Mutating an antibody Fv against an Actinomycetota VOC family protein

The starting design is an antibody Fv, set against a VOC family protein from Actinomycetota (possibly just one domain of it).

Target: MTQTATPNPVTWFEIHSADPDRTKAFYGSVFGWTFDDSMPGYSMIDLGDGAPIGGGIAHNDNQYPNDAVFLVQVPDVAAALAAVTEHGGSVVAEQQQTPIGLTFGYAANPDGSVFGVWCPPAE

Starting Fv: VH: EVQLQQSGAEVVRSGASVKLSCTASGFKIKNWSIHWVKQRPEKGLEWIGWIDRDGKKYYVPKFQGKATMTADTSSNTAYLQLSSLTSEDTAVYYCNAMSDVPYHFAEYWGQGTLVTVSA VL: DIVMTQSQKFMSTSVGDRVSITCKASQNIGNLLAWYQQKPGQSPKLMIYSASKRYTGVPDRFTGSGSGTDFTLTISNMQSEDLADYFCQQYYSRPFTFGAGTKLELK

Computed backbone of the complex, before any changes:
């Protein structure tokens, strides 16, 4: 019996696009999204202060399909990826870490659907 | 256009202090981690330290007491002050800004500021 | 401090060649390794982080590999604009440290 287990939340989504200008125009026209392009190769989506999750559009350098994925926030990315493998999923990208501390990885469920896991920098 | 613009070259006397500036345009420095790097021709690149997005500072131990980093969010400018200058302080000094989100990392470098310490 | 060793200071190459630049860490750093390119009179440019992840805008001909202590930056089909100094940098443990660099030169 587990009475206090808290589900790991989805806190980010990412759209991969080989044509980010067209993609921004599409979502801007359909849903009124606006974008912050200060990070090269990435457009942060301005969904307003009350939005339940954040997201962005990443320029796809032909490394992945043009798709959209959710990212589950976890306390330990390597541990989450190991649990994916233990439960019949697979690791698509092992844990990586940015120079300023954010960790992330990609996995697939047993049906092959890709999703991400991530952990914000300590502190 | 997104950039970090650093202050111009400095020639300063041994024992003096100098304050270098690094001004961002196209983003707000309060949302980025600001780093300083020293480069000497035969010594390569050395980190000096950084100010993280929470305003916390880290100095590499050899630069504690030598370097003082500050940031002014109202002017969108980071500063590096170097004190008690010696010939060992002659170098190019870079500022560097970093930010991350899930799956993505970004950085910008300033153009560098040459500091020359004269006797 | 973790010492990053790039054993070759210079490497001669030709346009179209496959070039491999090596970097060795003095201890296990996992995959917490970046590669930087620097041309004369310019600031460093990030090429690879997390040992193998290409930074935005970096051409596919640049690949990073390795983990633990031994790392390689490989340039396939070398282009004239790739002539530069290349530095590895660890971010496993503070203070973060750089290798001394490897300069690519034309034969």
């Amino acid at each position: 019996m587990t009475q206090t287990a808290t589900p790991n939340p989805v806190t980010w989504f990412e759209i991969h696009s080989a044509d980010p200008d067209r993609t921004k125009a599409f979502y801007g026209s359909v849903f009124g999204w606006t974008f912050d392009d200060s990070m090269p190769g990435y457009s942060m989506i301005d969904l307003g202060d009350g939005a339940p999750i954040g997201g962005g559009i990443a320029h796809n350098d032909n490394q992945y399909p043009n798709d959209a994925v959710f990212l589950v926030q976890v306390p330990d990315v390597a541990a989450a990826l190991a649990a994916v493998t233990e439960h019949g999923g697979s690791v698509v990208a092992e844990q990586q870490q940015t120079p300023i501390g954010l960790t992330f990885g990609y996995a697939a469920n047993p049906d092959g659907s890709v999703f991400g896991v991530w952990c914000p920098p300590a502190e | 256009e997104v950039q970090l613009q650093q202050s111009g070259a400095e020639v300063v006397r041994s024992g003096a202090s100098v304050k270098l500036s690094c001004t961002a345009s196209g983003f707000k420095i309060k949302n980025w981690s600001i780093h300083w790097v020293k480069q000497r021709p035969e010594k390569g690149l050395e980190w000096i330290g950084w100010i993280d997005r929470d305003g916390k500072k880290y100095y590499v131990p050899k630069f504690q007491g030598k370097a003082t980093m500050t940031a002014d969010t109202s002017s969108n400018t980071a500063y590096l002050q170097l004190s008690s200058l010696t010939s060992e302080d002659t170098a190019v000094y870079y500022c560097n800004a970093m930010s991350d989100v899930p799956y993505h990392f970004a950085e910008y470098w300033g153009q560098g500021t040459l500091v020359t310490v004269s006797a | 401090d973790i010492v990053m060793t790039q054993s070759q200071k210079f490497m001669s190459t030709s346009v179209g060649d496959r070039v491999s630049i090596t970097c060795k860490a003095s201890q296990n750093i996992g995959n917490l390794l970046a590669w930087y390119q620097q041309k004369p009179g310019q600031s460093p440019k990030l090429m690879i982080y997390s040992a193998s992840k290409r930074y935005t805008g970096v051409p596919d001909r640049f690949t990073g590999s390795g983990s633990g202590t031994d790392f390689t930056l490989t340039i396939s089909n070398m282009q004239s604009e790739d002539l530069a100094d290349y530095f590895c940098q660890q971010y496993y443990s503070r203070p973060f440290t750089f290798g001394a660099g490897t300069k690519l030169e034309l034969k």

Numbering is sequential along each chain, not Kabat. All structures and binding effects here are computed predictions, and none has been measured.

CDR-H3 makes most of the contacts. VH V101 and P102 sit against a hydrophobic surface that includes target W12, Y42, M44 and W118, while VH D100 and F105 hold the target's T98–L102 turn. VL approaches alongside, around target Q95–P99. Each trial mutates the best design so far, the incumbent.

Trial 1. Under VH F105T/VL S50Q, predicted affinity drops sharply. VH F105 lies across target T98, P99 and I100, whereas threonine reaches only P99. VL Q50 gives up the serine's hydrogen bond to the target Q97 backbone and only grazes Q96. Both mutations loosen the hold on the same stretch, so either could be responsible.

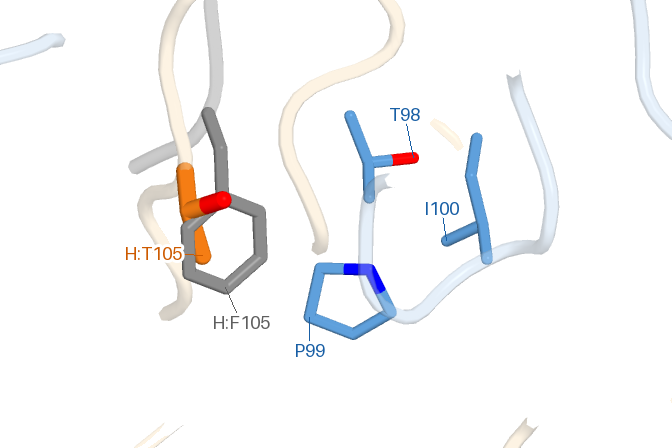
VH F105T beside target T98, P99 and I100, with the old side chain gray, the new one orange and target residues blue. These views use one predicted model apiece and draw its polar contacts as dashes; the discussion ignores those that don't recur across predictions.

Trial 2. Going by the predictions, VH D100F/P102L appears to compromise binding badly. VH D100 hydrogen-bonds to target T98 and the L102 backbone, which a phenylalanine side chain cannot do, and VH P102 rests on target W12 and W118. The variant has no reliable pose, so its new contacts can't be read.

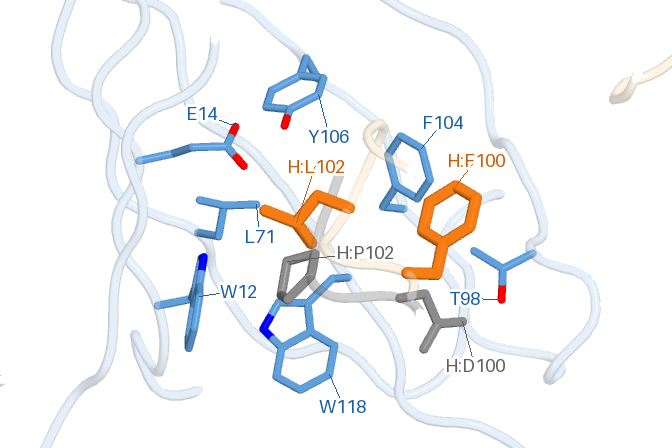
VH D100F/P102L with target residues including W12, T98 and W118.

Trial 3. Next is VH D100W/P102I, and predicted binding deteriorates severely relative to the incumbent. Again the pose is uncertain. Bulky hydrophobes probably cannot replace the aspartate's polar contacts or the proline's restraint on the loop, though these pairs don't separate the two effects.

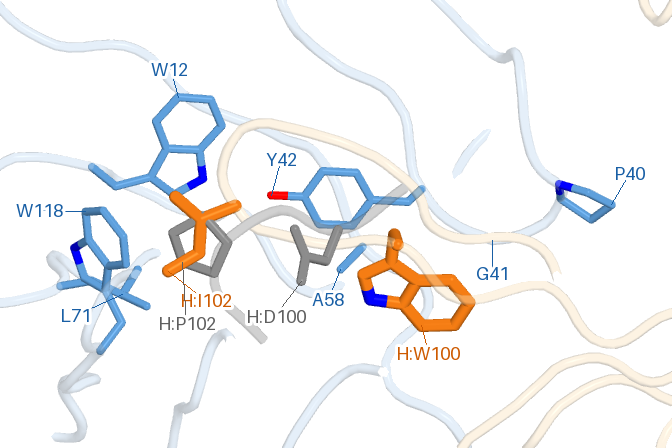
VH D100W/P102I with target residues including W12, Y42 and W118.

Trial 4. The modeled change here is VH W32I/S99N, and it appears to impair binding heavily. VH W32 leans on target M39, but isoleucine makes no lasting contact. VH N99 presses on M39, which the serine only brushes. That apparently doesn't replace the indole, and it may also crowd the base of CDR-H3.

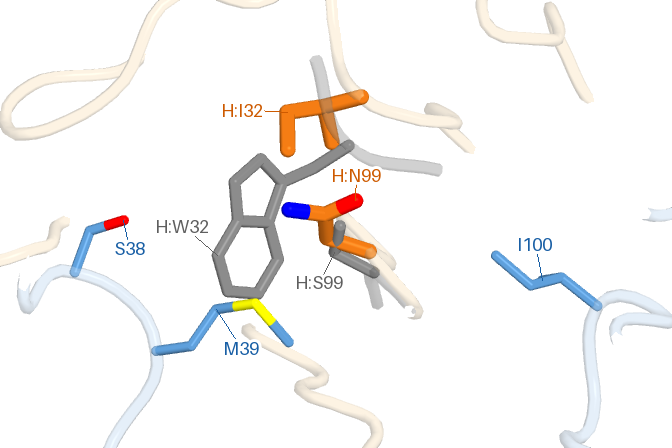
VH W32I/S99N near target S38, M39 and I100.

Trial 5. Per the model, binding after VH Y103D/F105Y moves upward, making this the incumbent. VH Y105 keeps the phenylalanine's coverage of target T98, P99 and I100. VH D103 loses target Y64, stays against F104 and Y106, and adds a hydrogen bond to Y106. That bond may help, although the carboxylate also sits near the like charge of target E14. Neither mutation can be credited alone.

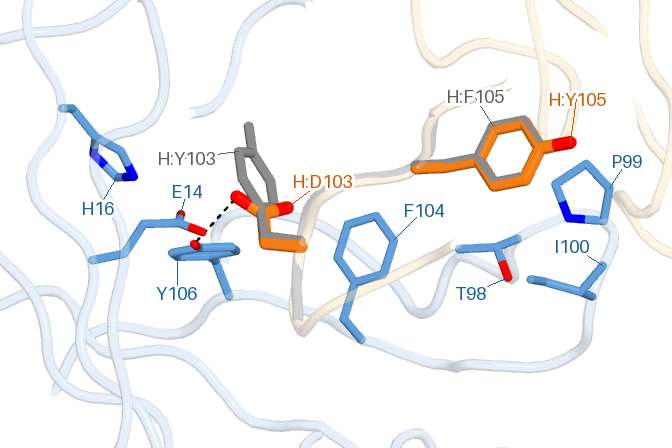
VH Y103D/F105Y with target E14, F104, Y106 and T98–I100.

Trial 6. The VH Y108H/VL Y91F variant is predicted to be a weaker binder than the incumbent. VH H108 still hydrogen-bonds to target S38, but VL F91, lacking the hydroxyl, loses the bond to the target Q97 backbone and keeps only P99. Elsewhere VH V101 slips off target M39 and Y42, while VH W50 picks up I100 and P121. The cost may come from this wider shift.

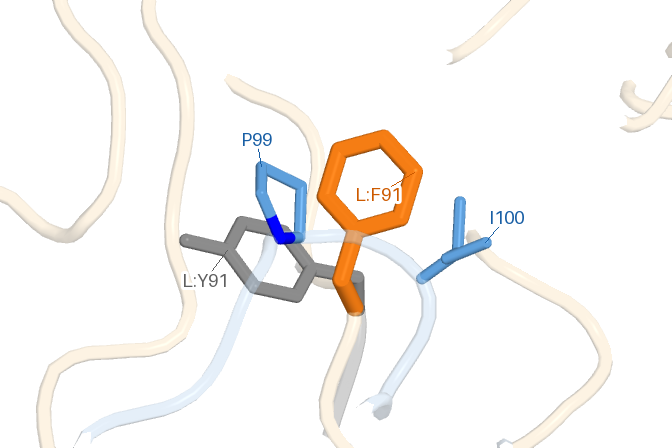
VL Y91F near target P99 and I100, with the old binder overlaid on the new pose.

Trial 7. With VH S99A/VL F96W, predicted affinity goes up, and both mutations carry forward. VH A99, like the serine, only skims target M39 and I100. The larger ring of VL W96 settles against target P99, which the phenylalanine hardly reaches. That is the visible gain, though the alanine could contribute through loop shape.

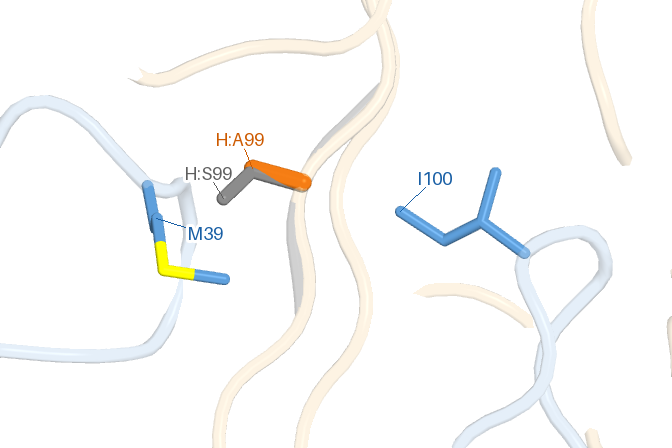
VH S99A beside target M39 and I100.

Trial 8. In the calculations, VL L32V/Y91G appears to be neutral, so the incumbent stays. VL V32 draws back from target Q97, and VL G91 gives up the tyrosine's Q97 backbone bond and its packing on T98 and P99. Meanwhile VH P102 gains target L71 and L102, and VL K53 bonds to target Q96, perhaps compensating. VL Y91 looks dispensable here, so its lost bond is a doubtful explanation for trial 6.

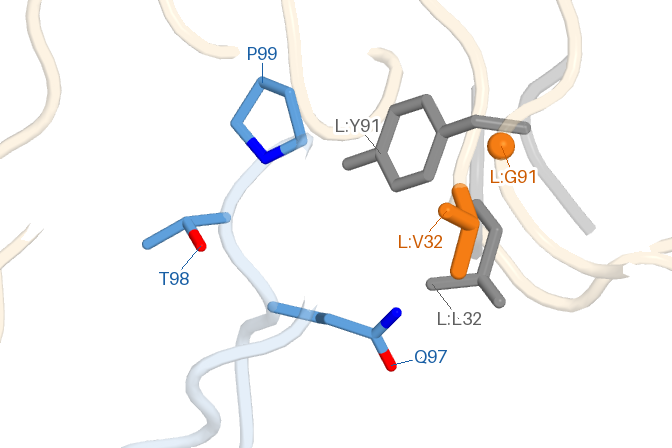
VL L32V/Y91G beside target Q97, T98 and P99.

Trial 9. For VL T56H/W96H, predicted binding stays about level with the incumbent, which is retained. VL H56 rests on target P40 just as the threonine does. VL H96 largely lets go of target P99 with no evident net cost, which cautions against crediting trial 7 to the tryptophan alone.

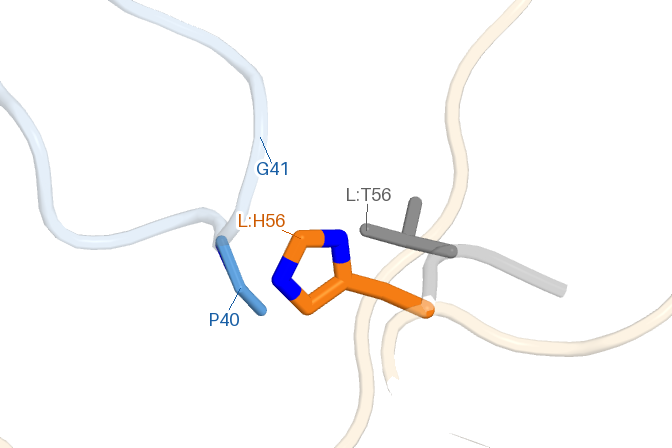
VL T56H near target P40 and G41.

Trial 10. This time the model has VH P102E/Y105I, which appears to weaken binding greatly. VH E102 leaves the target's W12 and W118 rings for L71 and F104, bringing a negative charge near E14, a likely penalty on a mostly hydrophobic surface. VH I105 keeps target T98 and P99 but misses I100. VH D100 also loses its bond to the target L102 backbone.

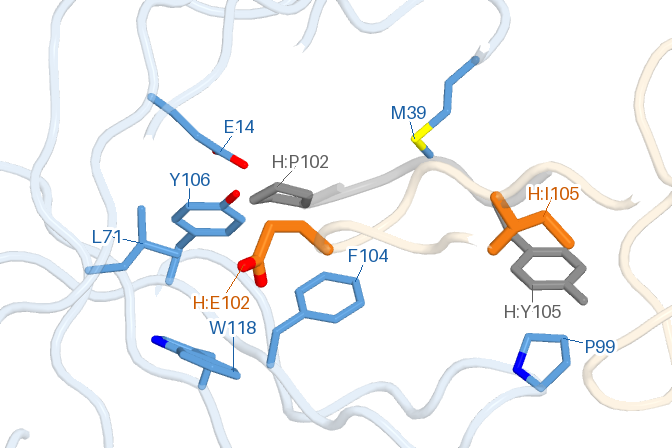
VH P102E/Y105I with target residues including E14, P99 and W118, with the old binder overlaid on the new pose.

Trial 11. After VH F27L/VL Y49D, modeled binding rises, and the pair joins the incumbent. VH 27 only grazes target S38 as either residue. VL Y49 lies on target Q97 and T98, whereas the aspartate touches P99. VH P102 adds target L71 and L102, and VL W96 reaches target I100. VH D103 loses its target Y106 bond but also its proximity to E14. Better seating may be the benefit, although similar shifts around CDR-H3 bring no net gain in trial 8.

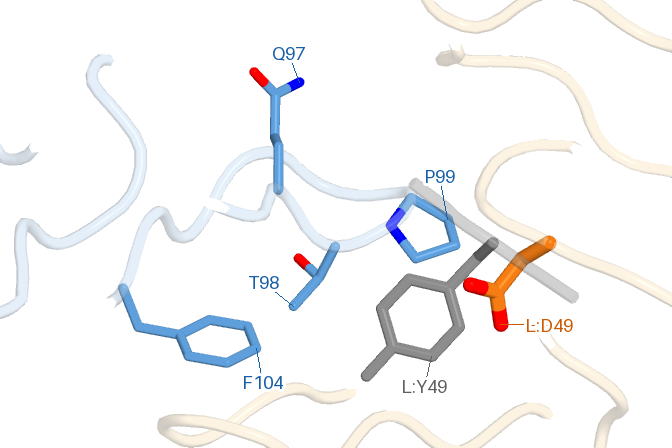
VL Y49D with target Q97, T98, P99 and F104.

Trial 12. The VH D103S/Y108N variant is predicted to bind about as well as the incumbent and isn't kept. VH S103 stays against target F104 and Y106 and hydrogen-bonds to E14, a more natural partner for a hydroxyl than for a carboxylate. VH N108 loses the tyrosine's bond to the target S38 backbone. The effects may cancel, or both may be small.

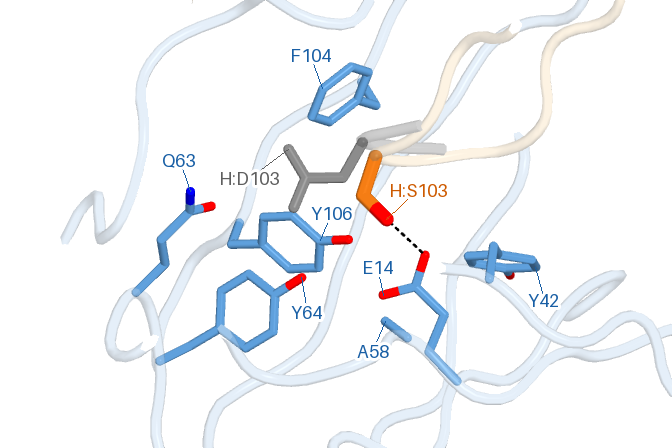
VH D103S with target residues including E14, F104 and Y106.

Trial 13. Under VH L27G/VL D49F, computed affinity falls steeply. Local contacts don't explain it: VH 27 still brushes target S38, and VL 49 still meets P99. However, VH W32 comes off target S38 and M39, and VH D100 loses its target L102 backbone bond. Glycine may leave CDR-H1 poorly supported, or the phenyl ring may disturb the seating.

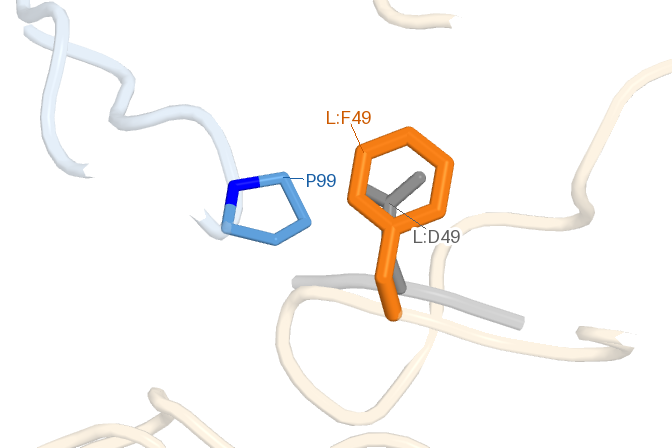
VL D49F beside target P99.

Trial 14. By the predictions, VH Y105A/VL K53V appears to compromise binding severely. VH A105 retains only target T98, leaving the tyrosine's P99 and I100 contacts unfilled. VL K53 has just a glancing contact with target Q96, which valine loses, so the missing ring is the likelier cause.

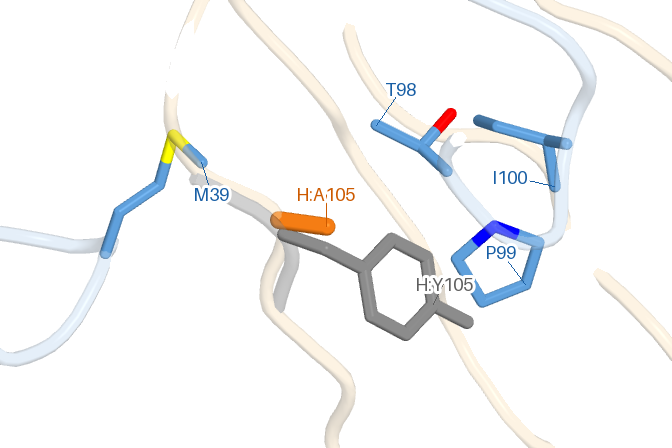
VH Y105A with target M39, T98, P99 and I100.

Trial 15. Here the mutations are VH A99P/Y105W, and predicted binding deteriorates markedly. VH P99 moves onto target M39, while VH W105 holds target P99 but loses T98 and I100. VH D100 loses its bonds to target T98 and the L102 backbone, and new CDR-H1 contacts don't make up for it. The proline may distort the loop, or the indole may be too large.

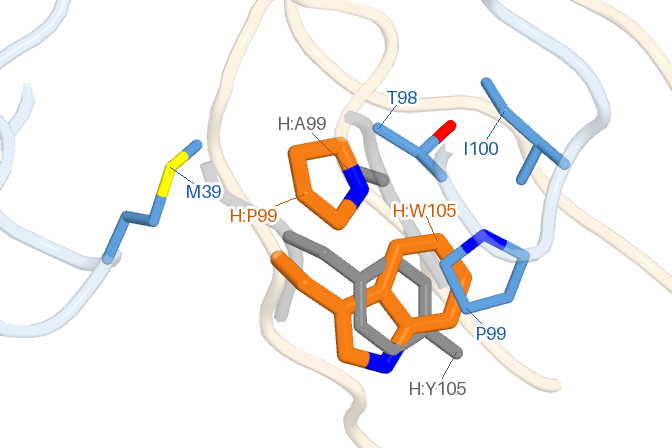
VH A99P/Y105W with target M39, T98, P99 and I100.

The best design overall comes from trial 11 and carries VH F27L/S99A/Y103D/F105Y and VL Y49D/F96W. It is predicted to bind far better than the start, with a confidently modeled interface.

Final Fv: VH: EVQLQQSGAEVVRSGASVKLSCTASGLKIKNWSIHWVKQRPEKGLEWIGWIDRDGKKYYVPKFQGKATMTADTSSNTAYLQLSSLTSEDTAVYYCNAMADVPDHYAEYWGQGTLVTVSA VL: DIVMTQSQKFMSTSVGDRVSITCKASQNIGNLLAWYQQKPGQSPKLMIDSASKRYTGVPDRFTGSGSGTDFTLTISNMQSEDLADYFCQQYYSRPWTFGAGTKLELK

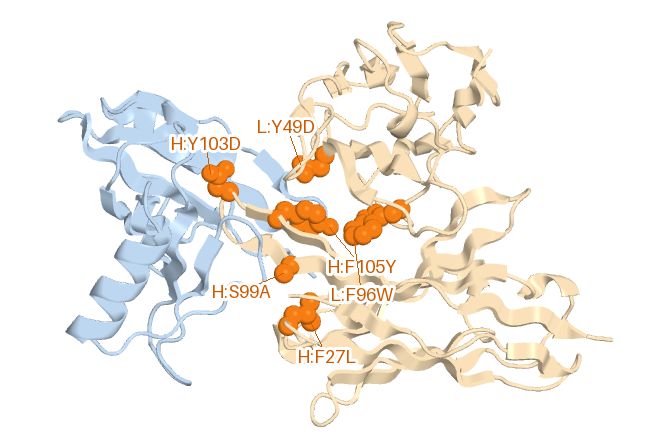
The whole final complex, with the target pale blue, the binder pale orange and side chains that differ from the start as orange spheres.

So what does this target want? Every trial pairs two mutations, so single-position preferences are inferences. The predictions favor a CDR-H3 that holds both the target's T98–L102 turn and its hydrophobic surface. For the turn, that means aspartate at VH 100 for hydrogen bonds, and phenylalanine or tyrosine at VH 105 to span target T98–I100. For the surface, it means compact, nonpolar VH V101 and P102 against target W12, Y42, M44, L71 and W118, with VH W32 on target M39 nearby.

The predictions also favor a small residue at VH 99 and a hydrophobe at VH 27, and they accept aspartate or serine at VH 103. VL is more forgiving at 32, 56, 91 and 96, with aspartate at 49 in the best design. Avoid bulky aromatics at VH 100, replacing the proline at VH 102 (particularly with an acid near target E14), and anything at VH 105 that loses touch with target I100.